Antibody Fv variants against a Rhizobiaceae DUF982 domain-containing protein

The target was a DUF982 domain-containing protein from Rhizobiaceae, or possibly one domain of it. Its site comprised helical surfaces and adjoining loops rich in lysine, arginine and histidine.

Target sequence: MSEVRFPSPIRVLSPGSSLIVSTVWEAVEYLKQWPSKRGSHYRIARQHCLDALDGLRSPRAAQASFITAVKTAGLLL

Starting Fv: VH: QVQLVQSGAEVKKPGSSVKVSCKASGYTFTNYVISWVRQAPGQGLEWIGGIYIDDGETNYNAKFQGRVTITVDKSTTTAYMELSSLRSEDTAVYFCARYDLQTDYFGLDVWGQGTTVTVSS VL: DIQMTQSPSSLSASVGDRVTITCKASQSIYNTLAWYQQKPGKAPKFLIYAASNLQSGVPDRFSGSGSGTDFTLTISSLQPEDFATYFCQQHFSEAFTFGQGTKLEIK

A model of the two together, with the target as the first chain:
Amino acid sequence: MSEVRFPSPIRVLSPGSSLIVSTVWEAVEYLKQWPSKRGSHYRIARQHCLDALDGLRSPRAAQASFITAVKTAGLLL
Amino acid sequence: QVQLVQSGAEVKKPGSSVKVSCKASGYTFTNYVISWVRQAPGQGLEWIGGIYIDDGETNYNAKFQGRVTITVDKSTTTAYMELSSLRSEDTAVYFCARYDLQTDYFGLDVWGQGTTVTVSS
Amino acid sequence: DIQMTQSPSSLSASVGDRVTITCKASQSIYNTLAWYQQKPGKAPKFLIYAASNLQSGVPDRFSGSGSGTDFTLTISSLQPEDFATYFCQQHFSEAFTFGQGTKLEIK
């Protein structure tokens, strides 16, 4: 199974730390442990990342939605 | 054809409540948020609140907290907004609008026709 | 709450003019900004998403730009049907807020 990678890595906040998210799978795992309110941007990002794992959406599109979610939640470093 | 069709105009007395309906058709109802926005005469747009159709979670503008309740009936694809303890400054056109949760078209892409609520003694 | 300040509040212009409307956010909202057009007696119409992308069916004379706090809507060659009030709206937070509106009158 091919690893589904983002075009570029994304540094995000984690409790007491930071993480680098480089793959769509890593983004889905981060979304499971989402430290903020699960609003509209979170819900869109989760759907787009899952779609990308299923080959139904490009990794670049999923990255854009994930970045928007982390930006609006104050989690982007 | 995607549509949001709202209930008709209301005339209400101060202290009473109003409940406006918003019937959705032509799309998968559960994939969206229904938001409510009002516009007083000659004024701009003011967001009241919204509901995630899939799980019923609501968010309200703090200005309306305690006076507004937004609900949904999935079986009739209808959302409702009830505003209580009405005052004259609640006189406005009330719109429902949908917010897409599936695409990156972040915005209120389809609007109802509006419901005029007049609050007068 | 995030305040959205539009300018000007109104303007008059002639058919064929280039028109620019600005919107300023009280904090960075990145590109989480939409533009709407509202004609008298009608519901708002969605024009622009993510600050700069045209909604389907919107004429290409409309364009949006900006990120962070400062945004513009431009109509490159004003047409008679563009008479309307224009609103920006932030969706950075779940508590959506709109600009005050810009009324565009055509001479």
């Amino acid at each position: 199974m091919s690893e589904v990678r983002f075009p570029s890595p994304i540094r995000v906040l984690s409790p007491g730390s930071s993480l680098i998210v480089s793959t769509v799978w890593e983004a889905v795992e981060y979304l499971k442990q989402w430290p903020s309110k699960r609003g509209s941007h979170y819900r869109i990002a989760r759907q787009h990342c899952l779609d990308a794992l299923d080959g139904l959406r490009s990794p670049r599109a999923a990255q854009a939605s994930f970045i928007t979610a982390v930006k609006t939640a104050g989690l982007l470093l | 054809q995607v549509q949001l069709v709202q209930s008709g105009a209301e005339v209400k007395k101060p202290g009473s409540s109003v409940k406006v309906s918003c019937k959705a058709s032509g799309y998968t109802f559960t994939n969206y948020v229904i938001s409510w926005v009002r516009q007083a005469p000659g004024q701009g747009l003011e967001w009241i609140g919204g509901i995630y159709i899939d799980d019923g979670e609501t968010n309200y503008n703090a200005k309306f907290q305690g006076r507004v309740t937004i609900t949904v009936d999935k079986s009739t694809t209808t959302a409702y907004m009830e505003l209580s303890s009405l005052r004259s400054e609640d006189t406005a056109v009330y719109f429902c609008a949908r917010y897409d949760l599936q695409t990156d078209y972040f915005g209120l892409d389809v609007w109802g026709q509006g419901t005029t609520v007049t609050v007068s003694s | 709450d995030i305040q959205m300040t539009q300018s000007p509040s109104s303007l008059s212009a002639s058919v064929g003019d280039r028109v620019t409307i600005t919107c300023k956010a009280s904090q960075s909202i990145y590109n989480t900004l939409a533009w709407y057009q509202q004609k008298p007696g009608k519901a708002p119409k969605f024009l622009i998403y993510a600050a700069s992308n045209l909604q389907s069916g919107v004429p290409d004379r409309f364009s949006g730009s900006g990120s962070g706090t400062d945004f513009t809507l431009t109509i490159s060659s004003l047409q008679p049907e563009d008479f309307a009030t224009y609103f920006c709206q932030q969706h950075f937070s779940e508590a959506f807020t709109f600009g005050q509106g810009t009324k565009l009158e055509i001479k």

All structures and binding outcomes were computed, and none was measured. Numbering is sequential along each chain and follows no antibody scheme. Each variant was compared with the baseline, the best design up to that point.

(1) In comparison to the starting baseline, the binder carrying heavy-chain Thr103Ser and light-chain Glu94Asp showed a gain in predicted affinity. Thr103 had only grazed target Ile44 and His48, whereas Ser103 hydrogen-bonded to His48 through its backbone. The shorter Asp94 preserved the glutamate's packing against target Gly39 and hydrogen bonds to Ser40. Neither replacement could be credited alone, and both were carried forward.

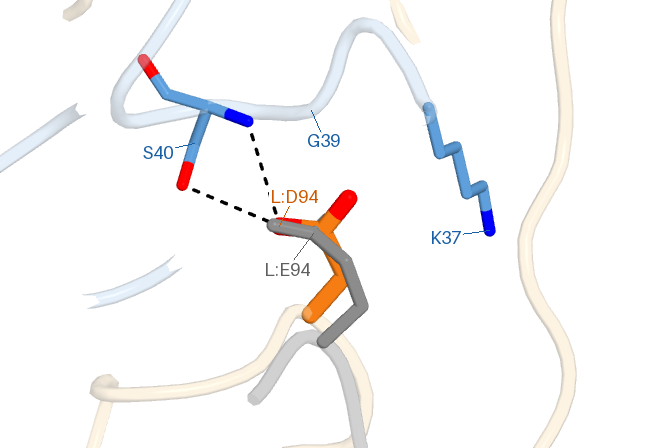
Light-chain Glu94Asp is shown with target Lys37, Gly39 and Ser40, with the old side chain gray, the new one orange and target residues blue. Here and below, any dashes link polar atoms that lie close in one sampled model; the text counts only contacts that most of the models share.

(2) Against the target, the heavy-chain Asn59Trp form was predicted to perform worse than the baseline. Asn59 had hydrogen-bonded to target Lys37, but tryptophan found no stable contact, and heavy-chain Leu101 lost its packing against target Ser40. A bulky ring probably suited the lysine less well than a small polar group. Asn59 was retained.

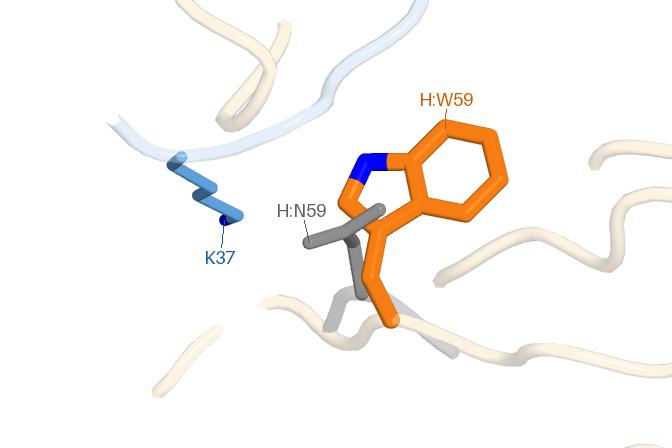
Heavy-chain Asn59Trp is shown with target Lys37.

(3) After heavy-chain Asp55Thr and light-chain His91Ser, the binder showed a large loss in computed affinity relative to the baseline. Asp55 had formed a salt bridge with target Arg43, and the His91 backbone had hydrogen-bonded to target His41. The variant could not be placed reliably on the target and was dropped. Losing the charge may have mattered, but the two effects were not separated.

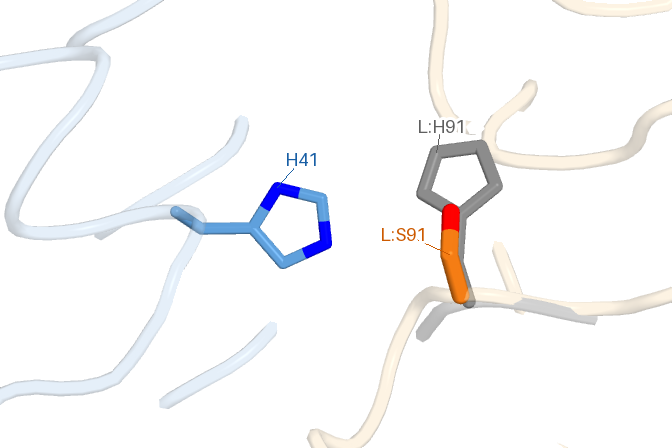
Light-chain His91Ser is overlaid on the earlier pose beside target His41.

(4) The binder bearing heavy-chain Tyr99Met was predicted to fall far short of the baseline. Tyr99 had only brushed target Ser40 and Ile44, yet methionine left no dependable binding mode. Such light contacts did not explain the loss. Tyrosine was kept.

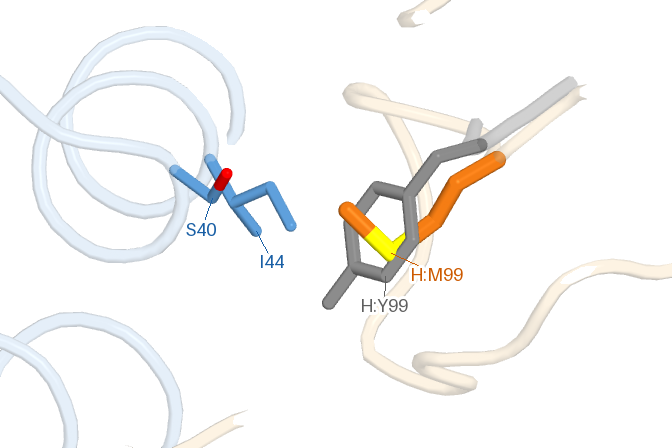
Heavy-chain Tyr99Met is shown with target Ser40 and Ile44.

(5) The variant with heavy-chain Tyr52Glu and Gln102Asp was expected to bind far more weakly than the baseline. Tyr52 had rested against target Gly39, Ser40 and Arg43 and hydrogen-bonded to the Ser40 backbone. Gln102 had packed against target Gln47, with its backbone hydrogen-bonded to His48 and Arg57. No convincing complex emerged, suggesting that extra negative charge could not substitute for these contacts, even at a basic site. Neither replacement was kept.

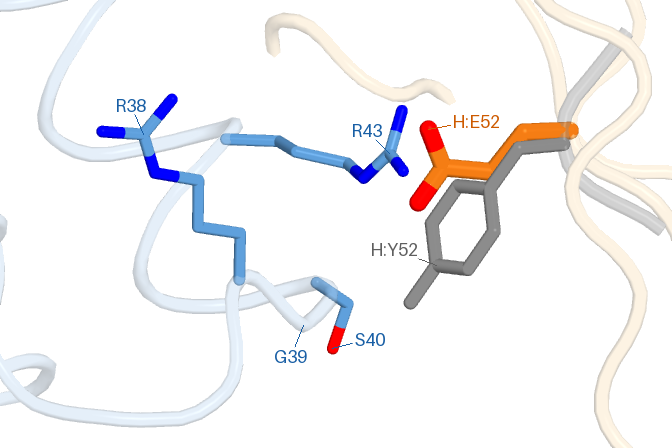
Heavy-chain Tyr52Glu is overlaid on the earlier pose beside target Gly39, Ser40 and Arg43.

(6) Compared with the baseline, the binder carrying heavy-chain Tyr99Ala showed a large loss of predicted affinity. Its placement was uncertain, and it was set aside. Since the tyrosine had little contact with target Ser40 and Ile44, its bulk may instead have supported the surrounding antibody loops.

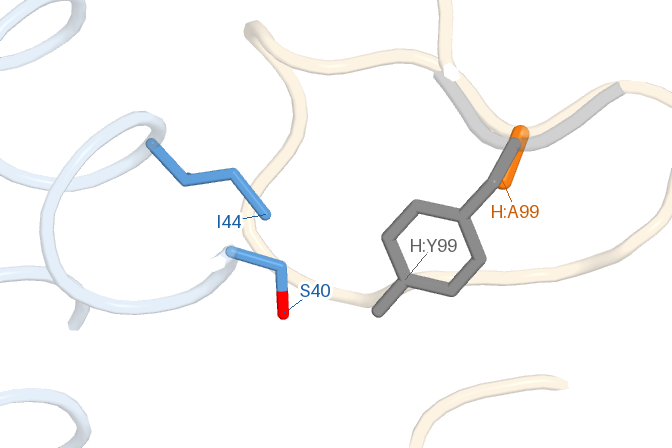
Heavy-chain Tyr99Ala is overlaid on the earlier pose beside target Ser40 and Ile44.

(7) Against the target, the heavy-chain Asp104Lys form was modelled as performing far worse than the baseline. Asp104 had formed a salt bridge with target Arg57, and the lysine variant yielded no reliable complex. Repulsion between the two positive side chains was a likely cause. Aspartate was retained.

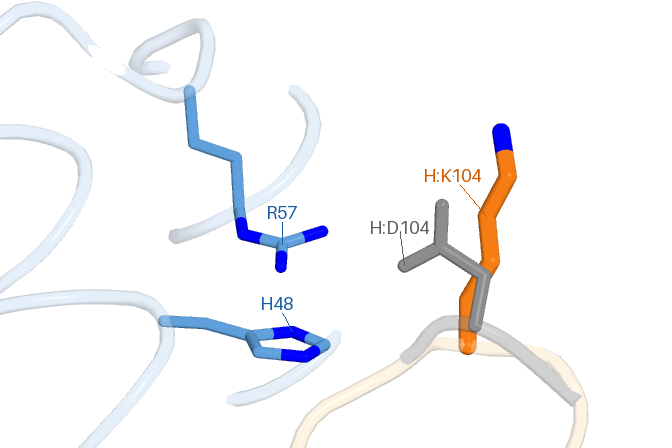
Heavy-chain Asp104Lys is overlaid on the earlier pose beside target His48 and Arg57.

(8) After light-chain Thr32Leu, the binder showed a gain in computed affinity over the baseline. Threonine had scarcely reached target His41, Thr68 and Thr72, whereas leucine packed against His41 and Thr68. The longer nonpolar side chain probably filled space at the interface, outweighing the loss of the backbone hydrogen bond from heavy-chain Ser103 to target His48. Leu32 joined the baseline.

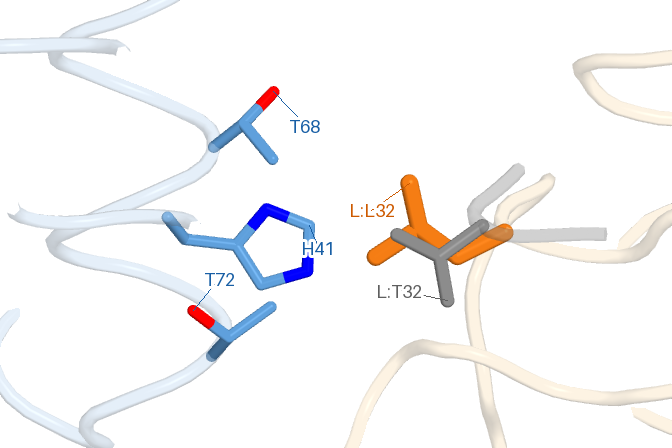
Light-chain Thr32Leu is shown with target His41, Thr68 and Thr72.

(9) The binder bearing heavy-chain Tyr99Leu was predicted to perform much like the baseline. Tyrosine had lightly touched target Ser40, His41 and Ile44. Leucine grazed only Ser40, while heavy-chain Phe106 gained packing against target His41. Branched leucine may have supplied support that small alanine and flexible methionine could not, although those were tried on an earlier baseline. Tyr99 stayed.

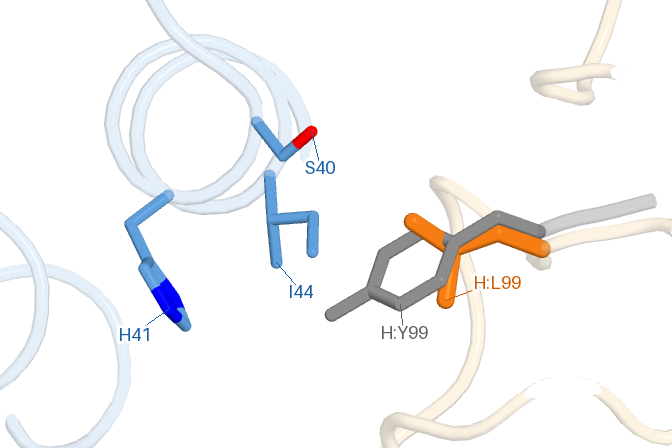
Heavy-chain Tyr99Leu is shown with target Ser40, His41 and Ile44.

(10) The heavy-chain Asn59Asp variant was expected to bind more tightly than the baseline. Asn59 by then made only marginal contact with target Lys37, whereas aspartate formed a salt bridge with it. Unlike tryptophan, it offered a complementary charge without added bulk, which plausibly explained the gain. Asp59 was carried forward.

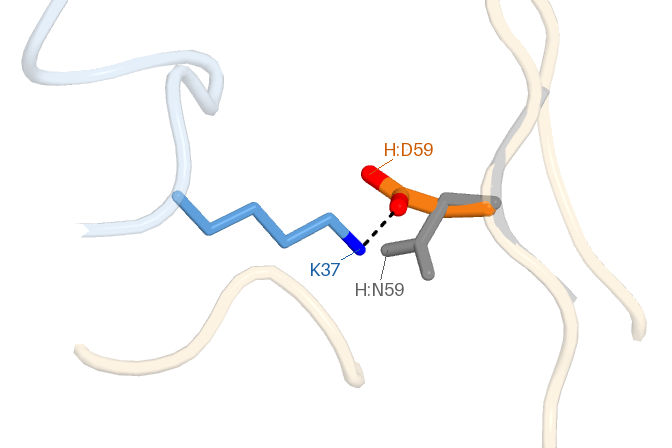
Heavy-chain Asn59Asp is shown with target Lys37.

(11) In comparison to the baseline, the binder carrying heavy-chain Ser103Tyr showed a large loss of modelled affinity. Serine had just skimmed target Ile44 and His48, and with tyrosine no trustworthy pose was obtained. A position that had accepted threonine and serine may have lacked room for a ring. Serine was kept.

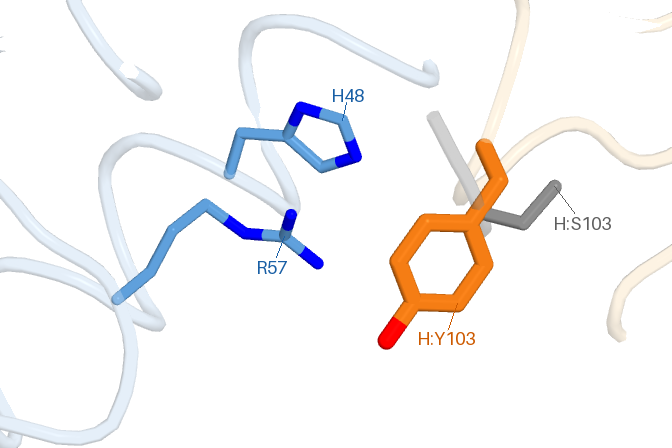
Heavy-chain Ser103Tyr is overlaid on the earlier pose beside target His48 and Arg57.

(12) Against the target, the heavy-chain Asp104Leu form was predicted to perform worse than the baseline. Leucine packed against target His48 but gave up the salt bridge to Arg57. Together with the larger loss for lysine, this suggested that removing the negative charge was costly and reversing it more so. Asp104 remained.

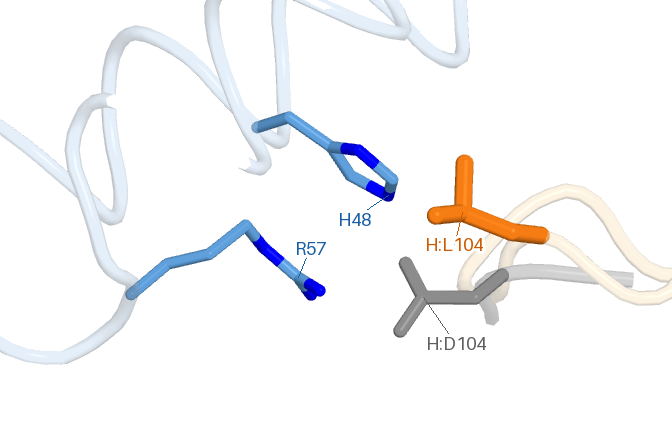
Heavy-chain Asp104Leu is shown with target His48 and Arg57.

(13) After heavy-chain Tyr99His and light-chain Leu32Tyr, the binder showed a large loss in computed affinity relative to the baseline. His99 kept a faint contact with target Ser40 but not Ile44. Tyr32 preserved the packing against target His41 and Thr68 and added a hydrogen bond to Thr68, while heavy-chain Gln102 lost its backbone hydrogen bond to target Arg57. The third heavy-chain binding loop may have shifted, but neither replacement could be singled out. Both were dropped.

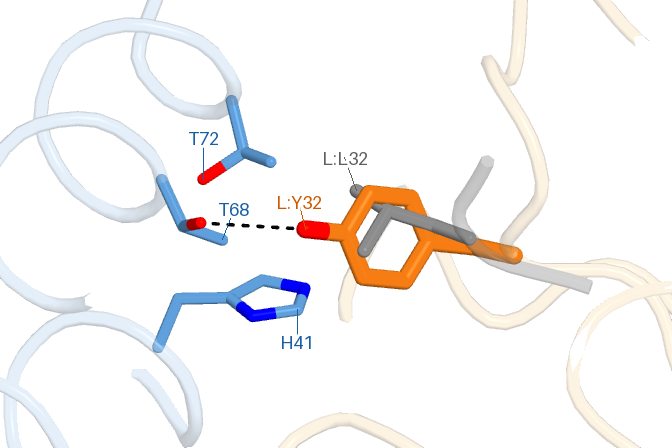
Light-chain Leu32Tyr is shown with target His41, Thr68 and Thr72.

(14) The binder bearing heavy-chain Asp55Arg was predicted to underperform the baseline by a wide margin. Aspartate had formed a salt bridge with target Arg43, which a second arginine would presumably repel. The variant had no well-defined placement and was not kept.

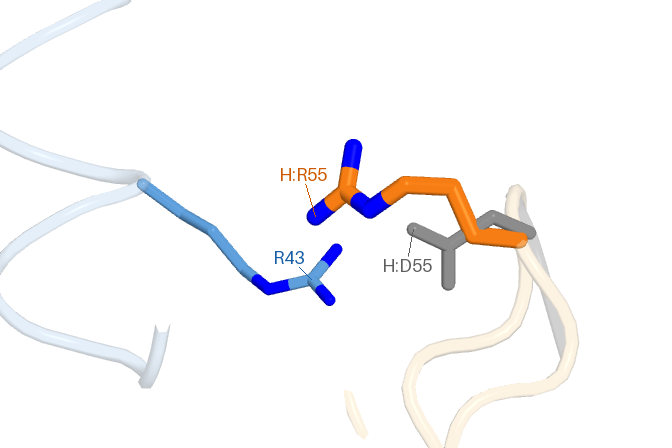
Heavy-chain Asp55Arg is overlaid on the earlier pose beside target Arg43.

(15) The heavy-chain Tyr52Gln variant was expected to bind far more weakly than the baseline. Glutamine still lay against target Arg43 but lost the packing against Gly39 and Ser40 and the hydrogen bond to the Ser40 backbone. Tyrosine's broad ring and hydroxyl apparently fitted this surface in a way that a flexible amide could not. Tyr52 was retained.

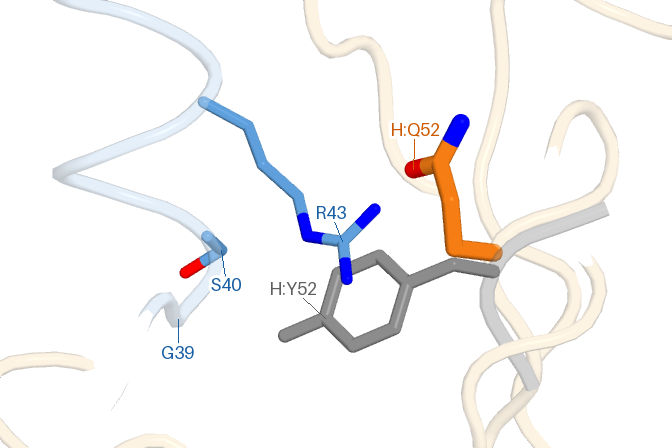
Heavy-chain Tyr52Gln is shown with target Gly39, Ser40 and Arg43.

The best design overall was variant 10, which combined heavy-chain Asn59Asp and Thr103Ser with light-chain Thr32Leu and Glu94Asp. It was predicted to bind far better than the starting Fv, and its interface was modelled with moderate confidence.

Final Fv: VH: QVQLVQSGAEVKKPGSSVKVSCKASGYTFTNYVISWVRQAPGQGLEWIGGIYIDDGETDYNAKFQGRVTITVDKSTTTAYMELSSLRSEDTAVYFCARYDLQSDYFGLDVWGQGTTVTVSS VL: DIQMTQSPSSLSASVGDRVTITCKASQSIYNLLAWYQQKPGKAPKFLIYAASNLQSGVPDRFSGSGSGTDFTLTISSLQPEDFATYFCQQHFSDAFTFGQGTKLEIK

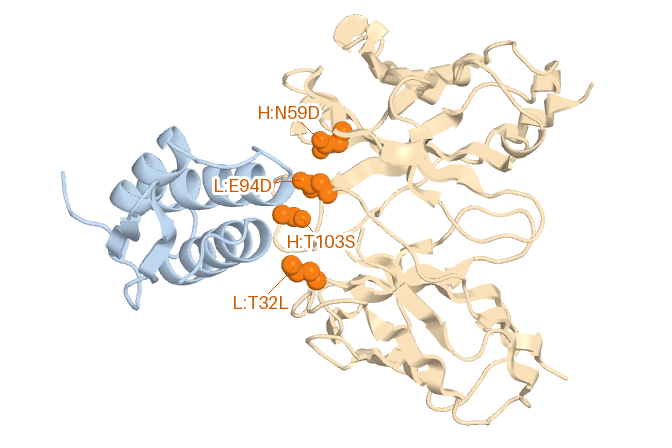
The whole final complex is shown with the target pale blue, the binder pale orange and side chains that differ from the start as orange spheres.

The predictions favored acidic side chains directly opposite the target's basic residues: heavy-chain Asp54 and Asp55 at target Arg43, heavy-chain Asp59 at target Lys37, and heavy-chain Asp104 at target Arg57. They also favored aromatic heavy-chain Tyr52 across target Gly39, Ser40 and Arg43, and nonpolar light-chain Leu32 against target His41 and Thr68. Small heavy-chain Ser103 was favored jointly with light-chain Asp94, which hydrogen-bonded to target Ser40.

Other modelled contacts were not tested individually. Heavy-chain Leu101 and Phe106 covered target Ile44, light-chain Tyr30 and Phe92 met target Lys71 and Thr72 respectively, and heavy-chain Gln102 and light-chain His91 supplied backbone hydrogen bonds. On the heavy chain, the predictions disfavored positive charge at 55 or 104, leucine at 104, large rings at 59 or 103, and loss of the ring at 52. At heavy-chain position 99, only leucine matched tyrosine among the replacements tried, so sparse contact with the target did not make a position safe to change.